# Editing a minibinder against an Ig-like domain from Araneoidea

How does a small protein hold on to the edge of a β-sheet? This site, on an Ig-like domain-containing protein from Araneoidea, presents backbone groups that can form hydrogen bonds, with charged side chains, greasy ones and a loop close by. A binder has to suit them all at once.

Target sequence: MKTVQFECEAKGSRPPAIISWRKGSYKLKNAETRVSAQGNVTTSTLTITATSDDNGKFLYCQADNPAIPGSAIEDGWKLDVHCR

Starting design, a 77-residue minibinder: RRARPEMIAYLLRFRRPDAGPRGRSTALELEIRRDEDGRYVLVGYRLRVEGASPEERREAERRAERQVARRRAALAQ

Computed backbone of the complex, before any changes:
């Protein structure tokens, strides 16, 4: 059993970006989110316990600027889990 | 006098912090302008990829191009 940590950081959004995480089509709710004192950086840290069922699923985060509909950006990584 | 269009730029960076300073990371920045009609227009983007193999870099570039095209179209609505 191994825990893996991922970090997603959104800068420059006014108002602060809303960060969400998904694994495959499943929305994750275990992320820790911090907003900087100036409100211009949002950082979300997600820790997951990787299992063989996760192999090949795409983990990604999305930053959504709520003042600009349609401007959300996202990025992510394909999970490569080899249970040994 | 009408309010001037403003440039809005924001960036998303994704990385694995437990991989240390040499870990792979991706940063995508969008530059969006609001025109006089109140519509948002994507005026530019910048992608930075660090710590990636050549194959991983090409994949990241392809994903960014597809995402940017979708965002440009969505903002035109």
């Amino acid at each position: 059993m191994k825990t893996v940590q991922f970090e997603c950081e959104a800068k420059g959004s006014r108002p602060p970006a809303i960060i969400s995480w998904r694994k495959g089509s499943y929305k994750l709710k275990n992320a820790e989110t911090r907003v900087s004192a100036q409100g211009n950086v949002t950082t979300s840290t997600l820790t997951i316990t990787a299992t063989s069922d996760d192999n090949g699923k795409f983990l990604y985060c999305q930053a959504d600027n709520p003042a600009i509909p349609g401007s959300a950006i996202e990025d992510g990584w394909k999970l490569d889990v080899h249970c040994r | 006098r009408r309010a001037r269009p403003e440039m809005i730029a924001y960036l998303l960076r994704f990385r694995r912090p437990d991989a240390g300073p040499r870990g792979r990371s991706t940063a995508l920045e969008l530059e969006i302008r609001r025109d006089e009609d109140g519509r948002y227009v994507l005026v530019g983007y910048r992608l930075r990829v660090e710590g990636a193999s050549p194959e991983e870099r090409r994949e990241a570039e392809r994903r960014a191009e597809r995402q940017v095209a979708r965002r440009r179209a969505a903002l035109a609505q």

The binder lays its first strand along target E7, E9 and K11, while its other strands and a helix cover the stretch from target I68 to W77. All structures and outcomes here come from computation, and none is measured in the lab. Each mutant is made from the best design so far and compared with it, and edits always name binder residues.

## L12A+R71I

Q: What happens with a smaller side chain in the first strand and a nonpolar one in the helix?

A: L12A+R71I is predicted to bind more tightly. L12 touches target C8, C61, I73 and E74, whereas alanine reaches only I73, and binder F14 now lies against all of them. Isoleucine stays against target S71 but loses the arginine's hydrogen bond to the A72 backbone. Binder R24 gains a salt bridge to target D75, and binder I32 meets target I68. Alanine may make room for F14, but neither edit can be credited alone. Both are carried forward.

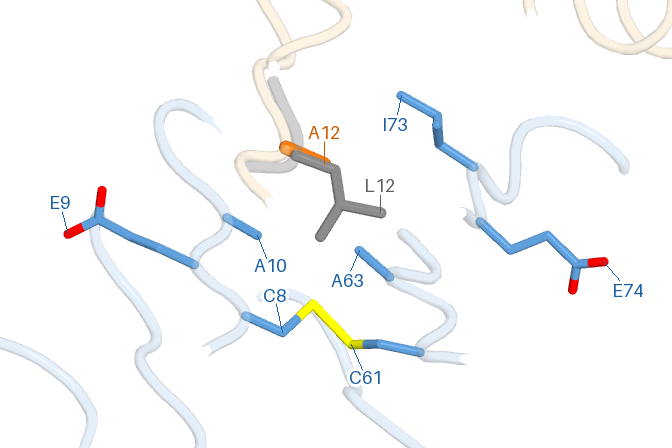
L12A, with the old side chain gray, the new one orange, and target residues including C8, C61, I73 and E74 blue. Each close-up shows one of several predicted models, with close polar atoms joined by dashes; the text counts only contacts that most of the models share.

## Y10R+F14L

Q: Can arginine and leucine replace two aromatics in the first strand?

A: With Y10R+F14L, computed binding drops sharply. Y10 rests against target S13, A63, N65 and I73, while arginine touches only K11. F14 spans target C8, C61, I73, E74, D75 and W77, while leucine finds only F6. The binder shifts, probably because both rings help seat it.

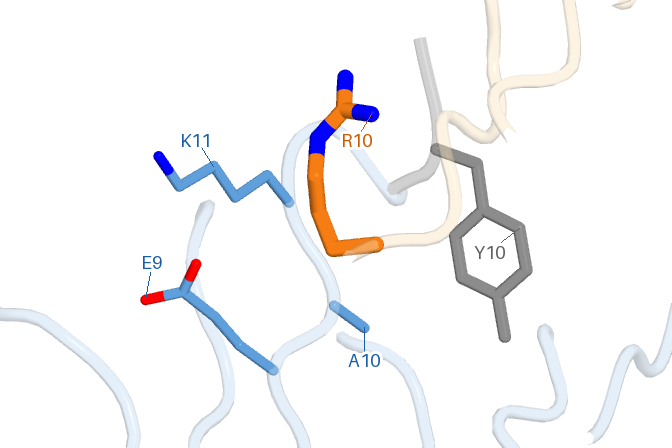
Y10R near target E9, A10 and K11, with the old binder laid onto the new pose.

## F14P

Q: How does proline fare at position 14?

A: F14P is predicted to bind more weakly. Proline touches target F6 and W77 but leaves the patch around C8 and C61. Binder R15 gains a backbone hydrogen bond with target Q5, which apparently cannot make up for the missing ring.

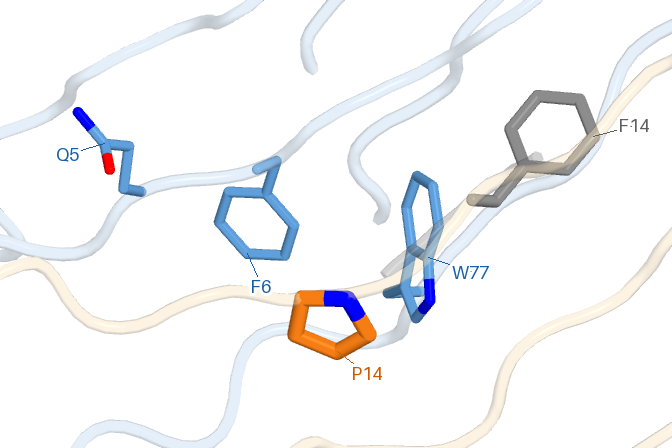
F14P near target Q5, F6 and W77, with the old binder laid onto the new pose.

## Q67N

Q: What does a shorter amide do in the helix?

A: Q67N lowers computed binding. Asparagine keeps the hydrogen bond to the backbone of target E74, though it leans on I73 instead of E74. Binder R24 and T26 lose their polar links to target D75, so the shorter reach may disturb the neighboring interface.

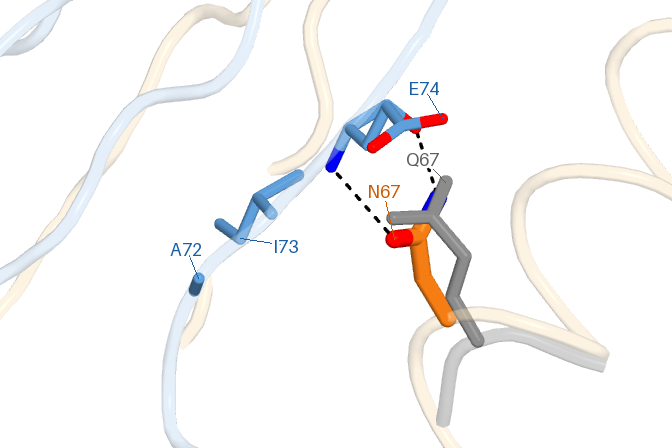
Q67N beside target A72, I73 and E74.

## Y10R

Q: What does arginine at position 10 do by itself?

A: Y10R is predicted to bind more weakly. Arginine keeps contact with target A63 and I73 and forms hydrogen bonds to A63 and S71, but gives up the tyrosine's contacts with S13 and N65. Binder R24 also loses its bonds to target D75 and G76. A flat ring seems to suit this spot better than a flexible, charged chain.

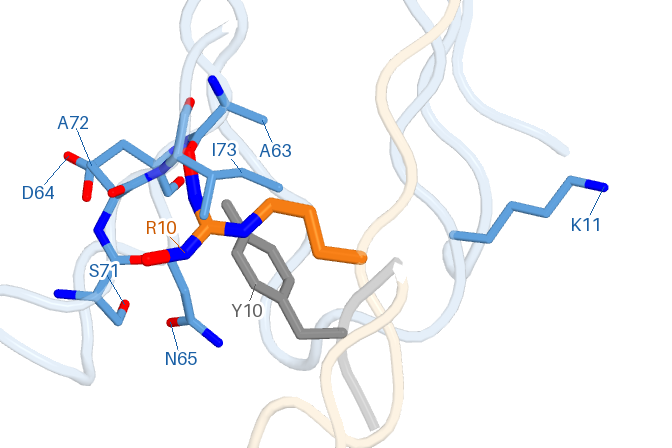
Y10R among target residues including K11, A63, N65, S71 and I73.

## L11Y

Q: Does an aromatic ring at position 11 matter?

A: L11Y leaves computed binding about the same. The backbone hydrogen bond with target K11 stays, and tyrosine adds contact with that lysine to no clear benefit. Leucine remains in the best design so far.

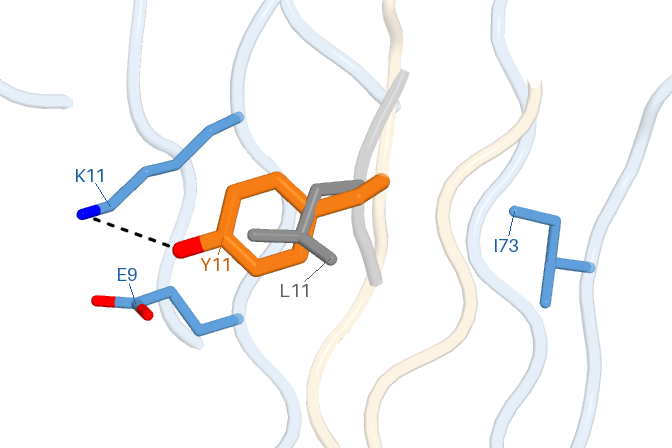
L11Y near target E9, K11 and I73.

## L11T

Q: And a small polar residue there?

A: L11T is predicted to bind more tightly. Threonine makes the same backbone hydrogen bond with target K11 as leucine, so the contacts do not explain the gain. Its β-branched side chain favors strands and may steady this one. L11T is carried forward.

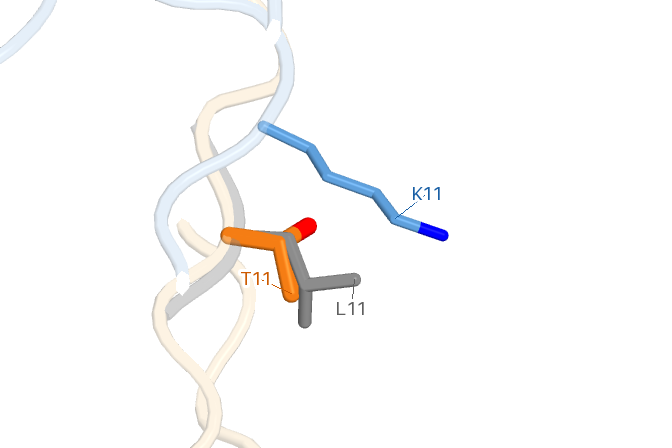
L11T beside target K11.

## Y40P

Q: What happens when proline enters the third strand?

A: With Y40P, computed binding goes down. Both residues touch target I68, but binder F14 loses contact with target I73 and E74, and binder Y10 loses a hydrogen bond to the target D64 backbone. Proline lacks a backbone NH and may distort the sheet that positions both rings.

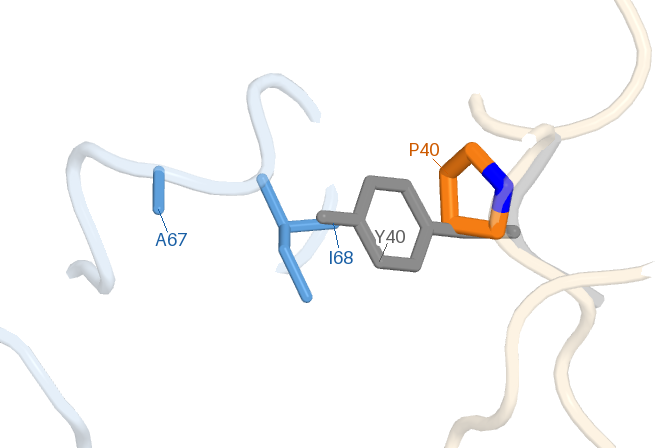
Y40P near target A67 and I68.

## I71V

Q: How does the helix respond to losing one carbon at position 71?

A: I71V is predicted to bind more weakly. Valine still touches target S71, while binder Y10 loses its hydrogen bond to the target N65 backbone. Valine's smaller surface or poorer fit to a helix could be responsible.

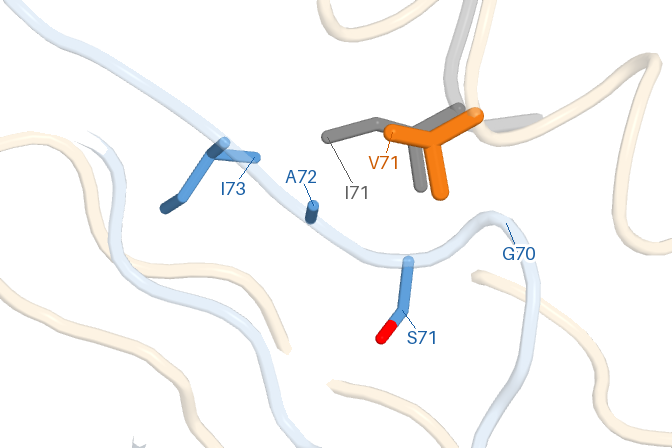
I71V beside target G70, S71, A72 and I73.

## E6L

Q: What if an acid early in the first strand becomes leucine?

A: E6L reduces computed binding. The salt bridge to target R14 gives way to contact with target I68, and the binder shifts. Binder I8 leaves I68, and binder Y10 loses hydrogen bonds to the target A63 and D64 backbone. The charge pair may help keep the strand aligned.

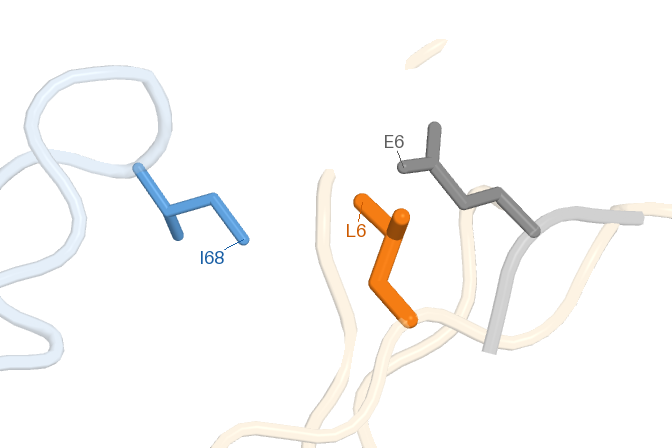
E6L near target I68, with the old binder laid onto the new pose.

## L75I

Q: What does moving a side-chain branch do near the end of the helix?

A: L75I is predicted to bind more weakly. Leucine only grazes target I68 and P69, whereas isoleucine sits against I68, G70 and S71. Meanwhile, binder Y10 trades its hydrogen bonds to the target A63, D64 and N65 backbone for bonds to S71. Closer contact with the loop may come at the tyrosine's expense.

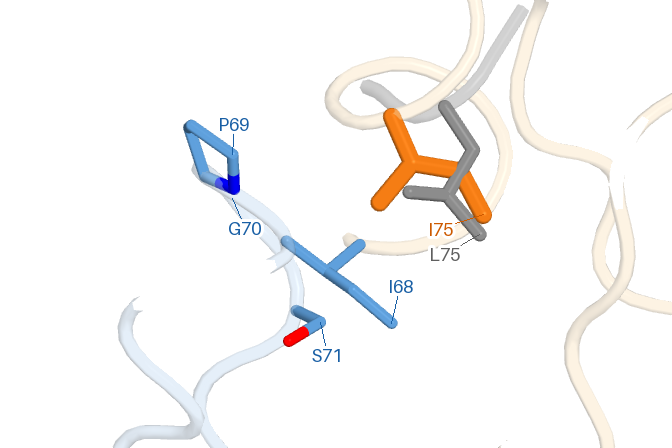
L75I beside target I68, P69, G70 and S71.

## F14Y

Q: What does adding a hydroxyl to the ring at position 14 do?

A: Computed binding falls with F14Y. The ring leaves target C8 and C61 for V4 and F6, keeping W77, and the binder shifts. Binder Y10 also loses its bonds to target A63 and D64. The greasy patch probably has no room or partner for a hydroxyl.

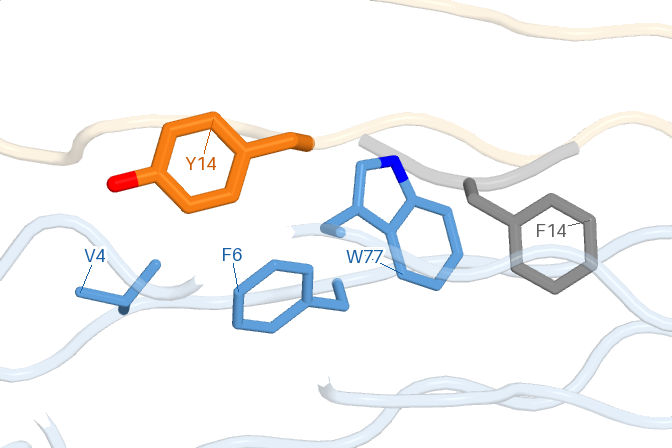
F14Y near target V4, F6 and W77, with the old binder laid onto the new pose.

## F14L+I71V

Q: How do two smaller hydrophobic residues fare together?

A: F14L+I71V is predicted to bind much more weakly. Valine keeps target S71, but leucine leaves target C8, C61 and I73 and settles against F6, W21, G76 and W77. Binder R13 gains a salt bridge to target E9 but nears the like-charged K11, and binder I32 loses target I68. The drop exceeds that of I71V alone, suggesting that F14L adds to the cost.

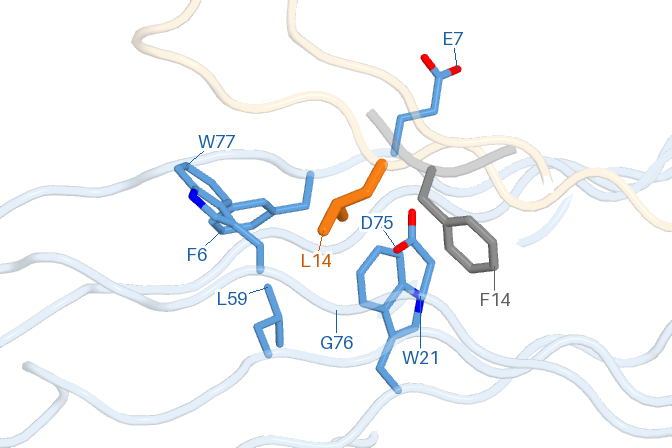
F14L among target residues including F6, W21, G76 and W77.

## L30I

Q: Are leucine and isoleucine interchangeable in the second strand?

A: L30I lowers computed binding. Either residue touches target I73, but binder Y10 loses its hydrogen bonds to the target A63, D64 and N65 backbone. The altered shape may nudge the tyrosine out of place.

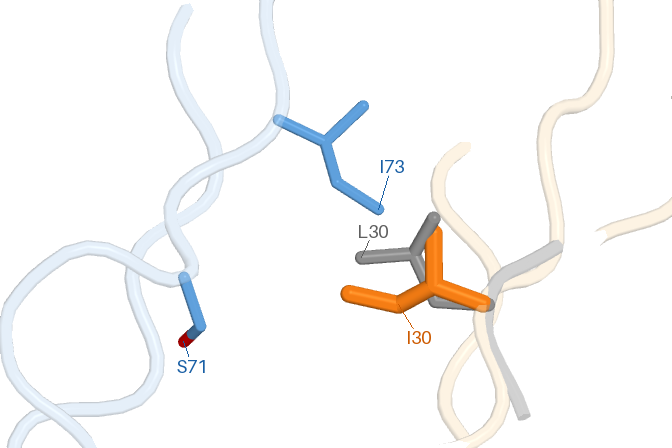
L30I beside target S71 and I73.

## Y10R+F14L with T11

Q: How does this pair behave now that position 11 is threonine?

A: Y10R+F14L is again predicted to bind far more weakly. Arginine touches target C8, A63 and I73 without the tyrosine's hydrogen bonds, and leucine reaches only target F6. The binder shifts, and its T11 and R13 lose their backbone pairing with target K11 and E9. The rings seem to support the strand pairing itself.

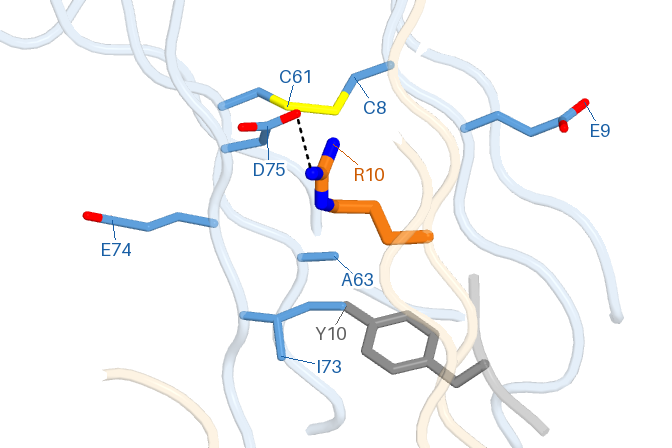
Y10R near target C8, A63 and I73, with the old binder laid onto the new pose.

## R15K

Q: Can one positive residue stand in for another?

A: R15K is predicted to bind more weakly. Lysine keeps both the backbone hydrogen bond and the salt bridge with target E7, though binder Y10 loses its bond to target N65. The local contacts offer no clear explanation.

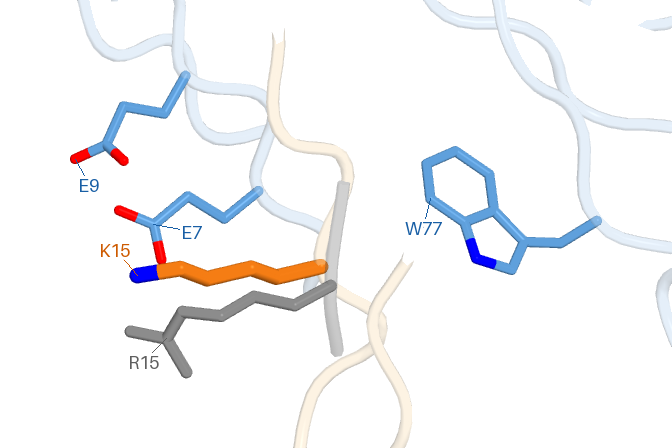
R15K near target E7, E9 and W77.

## R16M

Q: What happens with a long, uncharged side chain at position 16?

A: With R16M, computed binding goes down. Methionine lies against target F6 and W77 just as arginine does, so the contacts leave the result unexplained. Arginine's charge may interact favorably with these aromatic rings.

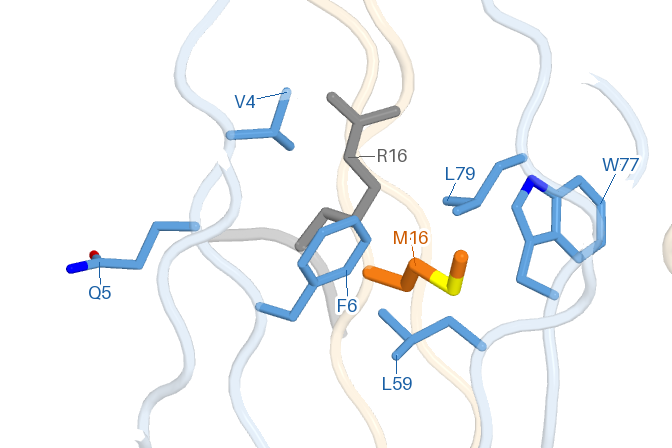
R16M among target residues including V4, F6 and W77.

## E31Q

Q: What does removing a charge in the second strand do?

A: E31Q is predicted to bind more tightly. Neither residue makes a steady contact with the target. Binder Y10 gains contact with target A10 and loses its hydrogen bond to D64, which does not clearly explain the gain. The effect may be indirect, through overall charge or the binder's own sheet. E31Q is carried forward.

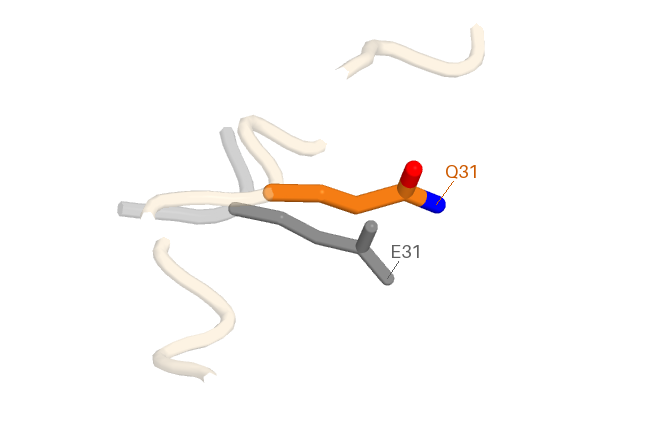
E31Q, with no target residue close enough to be drawn.

## The final design

The best design overall carries L11T+L12A+E31Q+R71I. It is predicted to bind much more tightly than the start, with a confidently modelled interface.

Final sequence: RRARPEMIAYTARFRRPDAGPRGRSTALELQIRRDEDGRYVLVGYRLRVEGASPEERREAERRAERQVARIRAALAQ

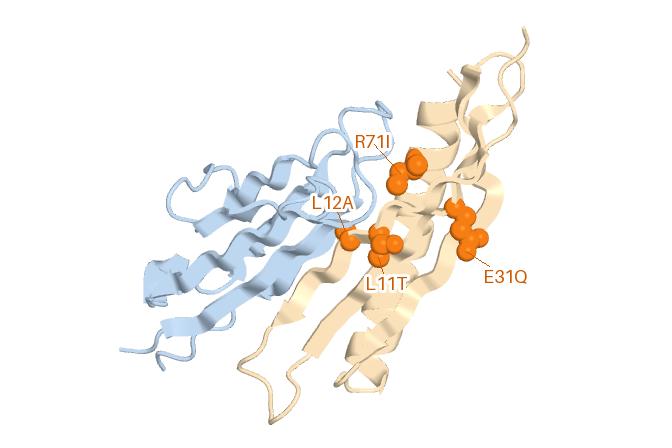
The final complex, with the target pale blue, the binder pale orange and the side chains that differ from the start as orange spheres.

## What this target wants

The predictions favor a binder strand whose positions 11, 13 and 15 pair with the backbone of target K11, E9 and E7. Threonine does best of the residues tried at 11, and arginines at 13 and 15 meet the target's glutamates. Two rings appear to anchor this strand: phenylalanine at 14 against target C8, C61, I73 and W77, and tyrosine at 10 bonding to the target A63 and N65 backbone. Between them, the favored design has a small alanine at 12, which arrives together with isoleucine at 71.

Around this core, the models favor nonpolar cover, with binder L28 and L30 on target I73 and binder I8, I32 and Y40 on target I68. Binder Q67 bonds to the target E74 backbone, and binder R63 pairs with target D75. Glutamate at 6, arginine at 16 and glutamine at 31 are also preferred.

The predictions argue against replacing either anchoring ring, placing proline at 14 or 40, and assuming that similar side chains are equivalent: R15K, L30I, Q67N, I71V and L75I all lower computed binding.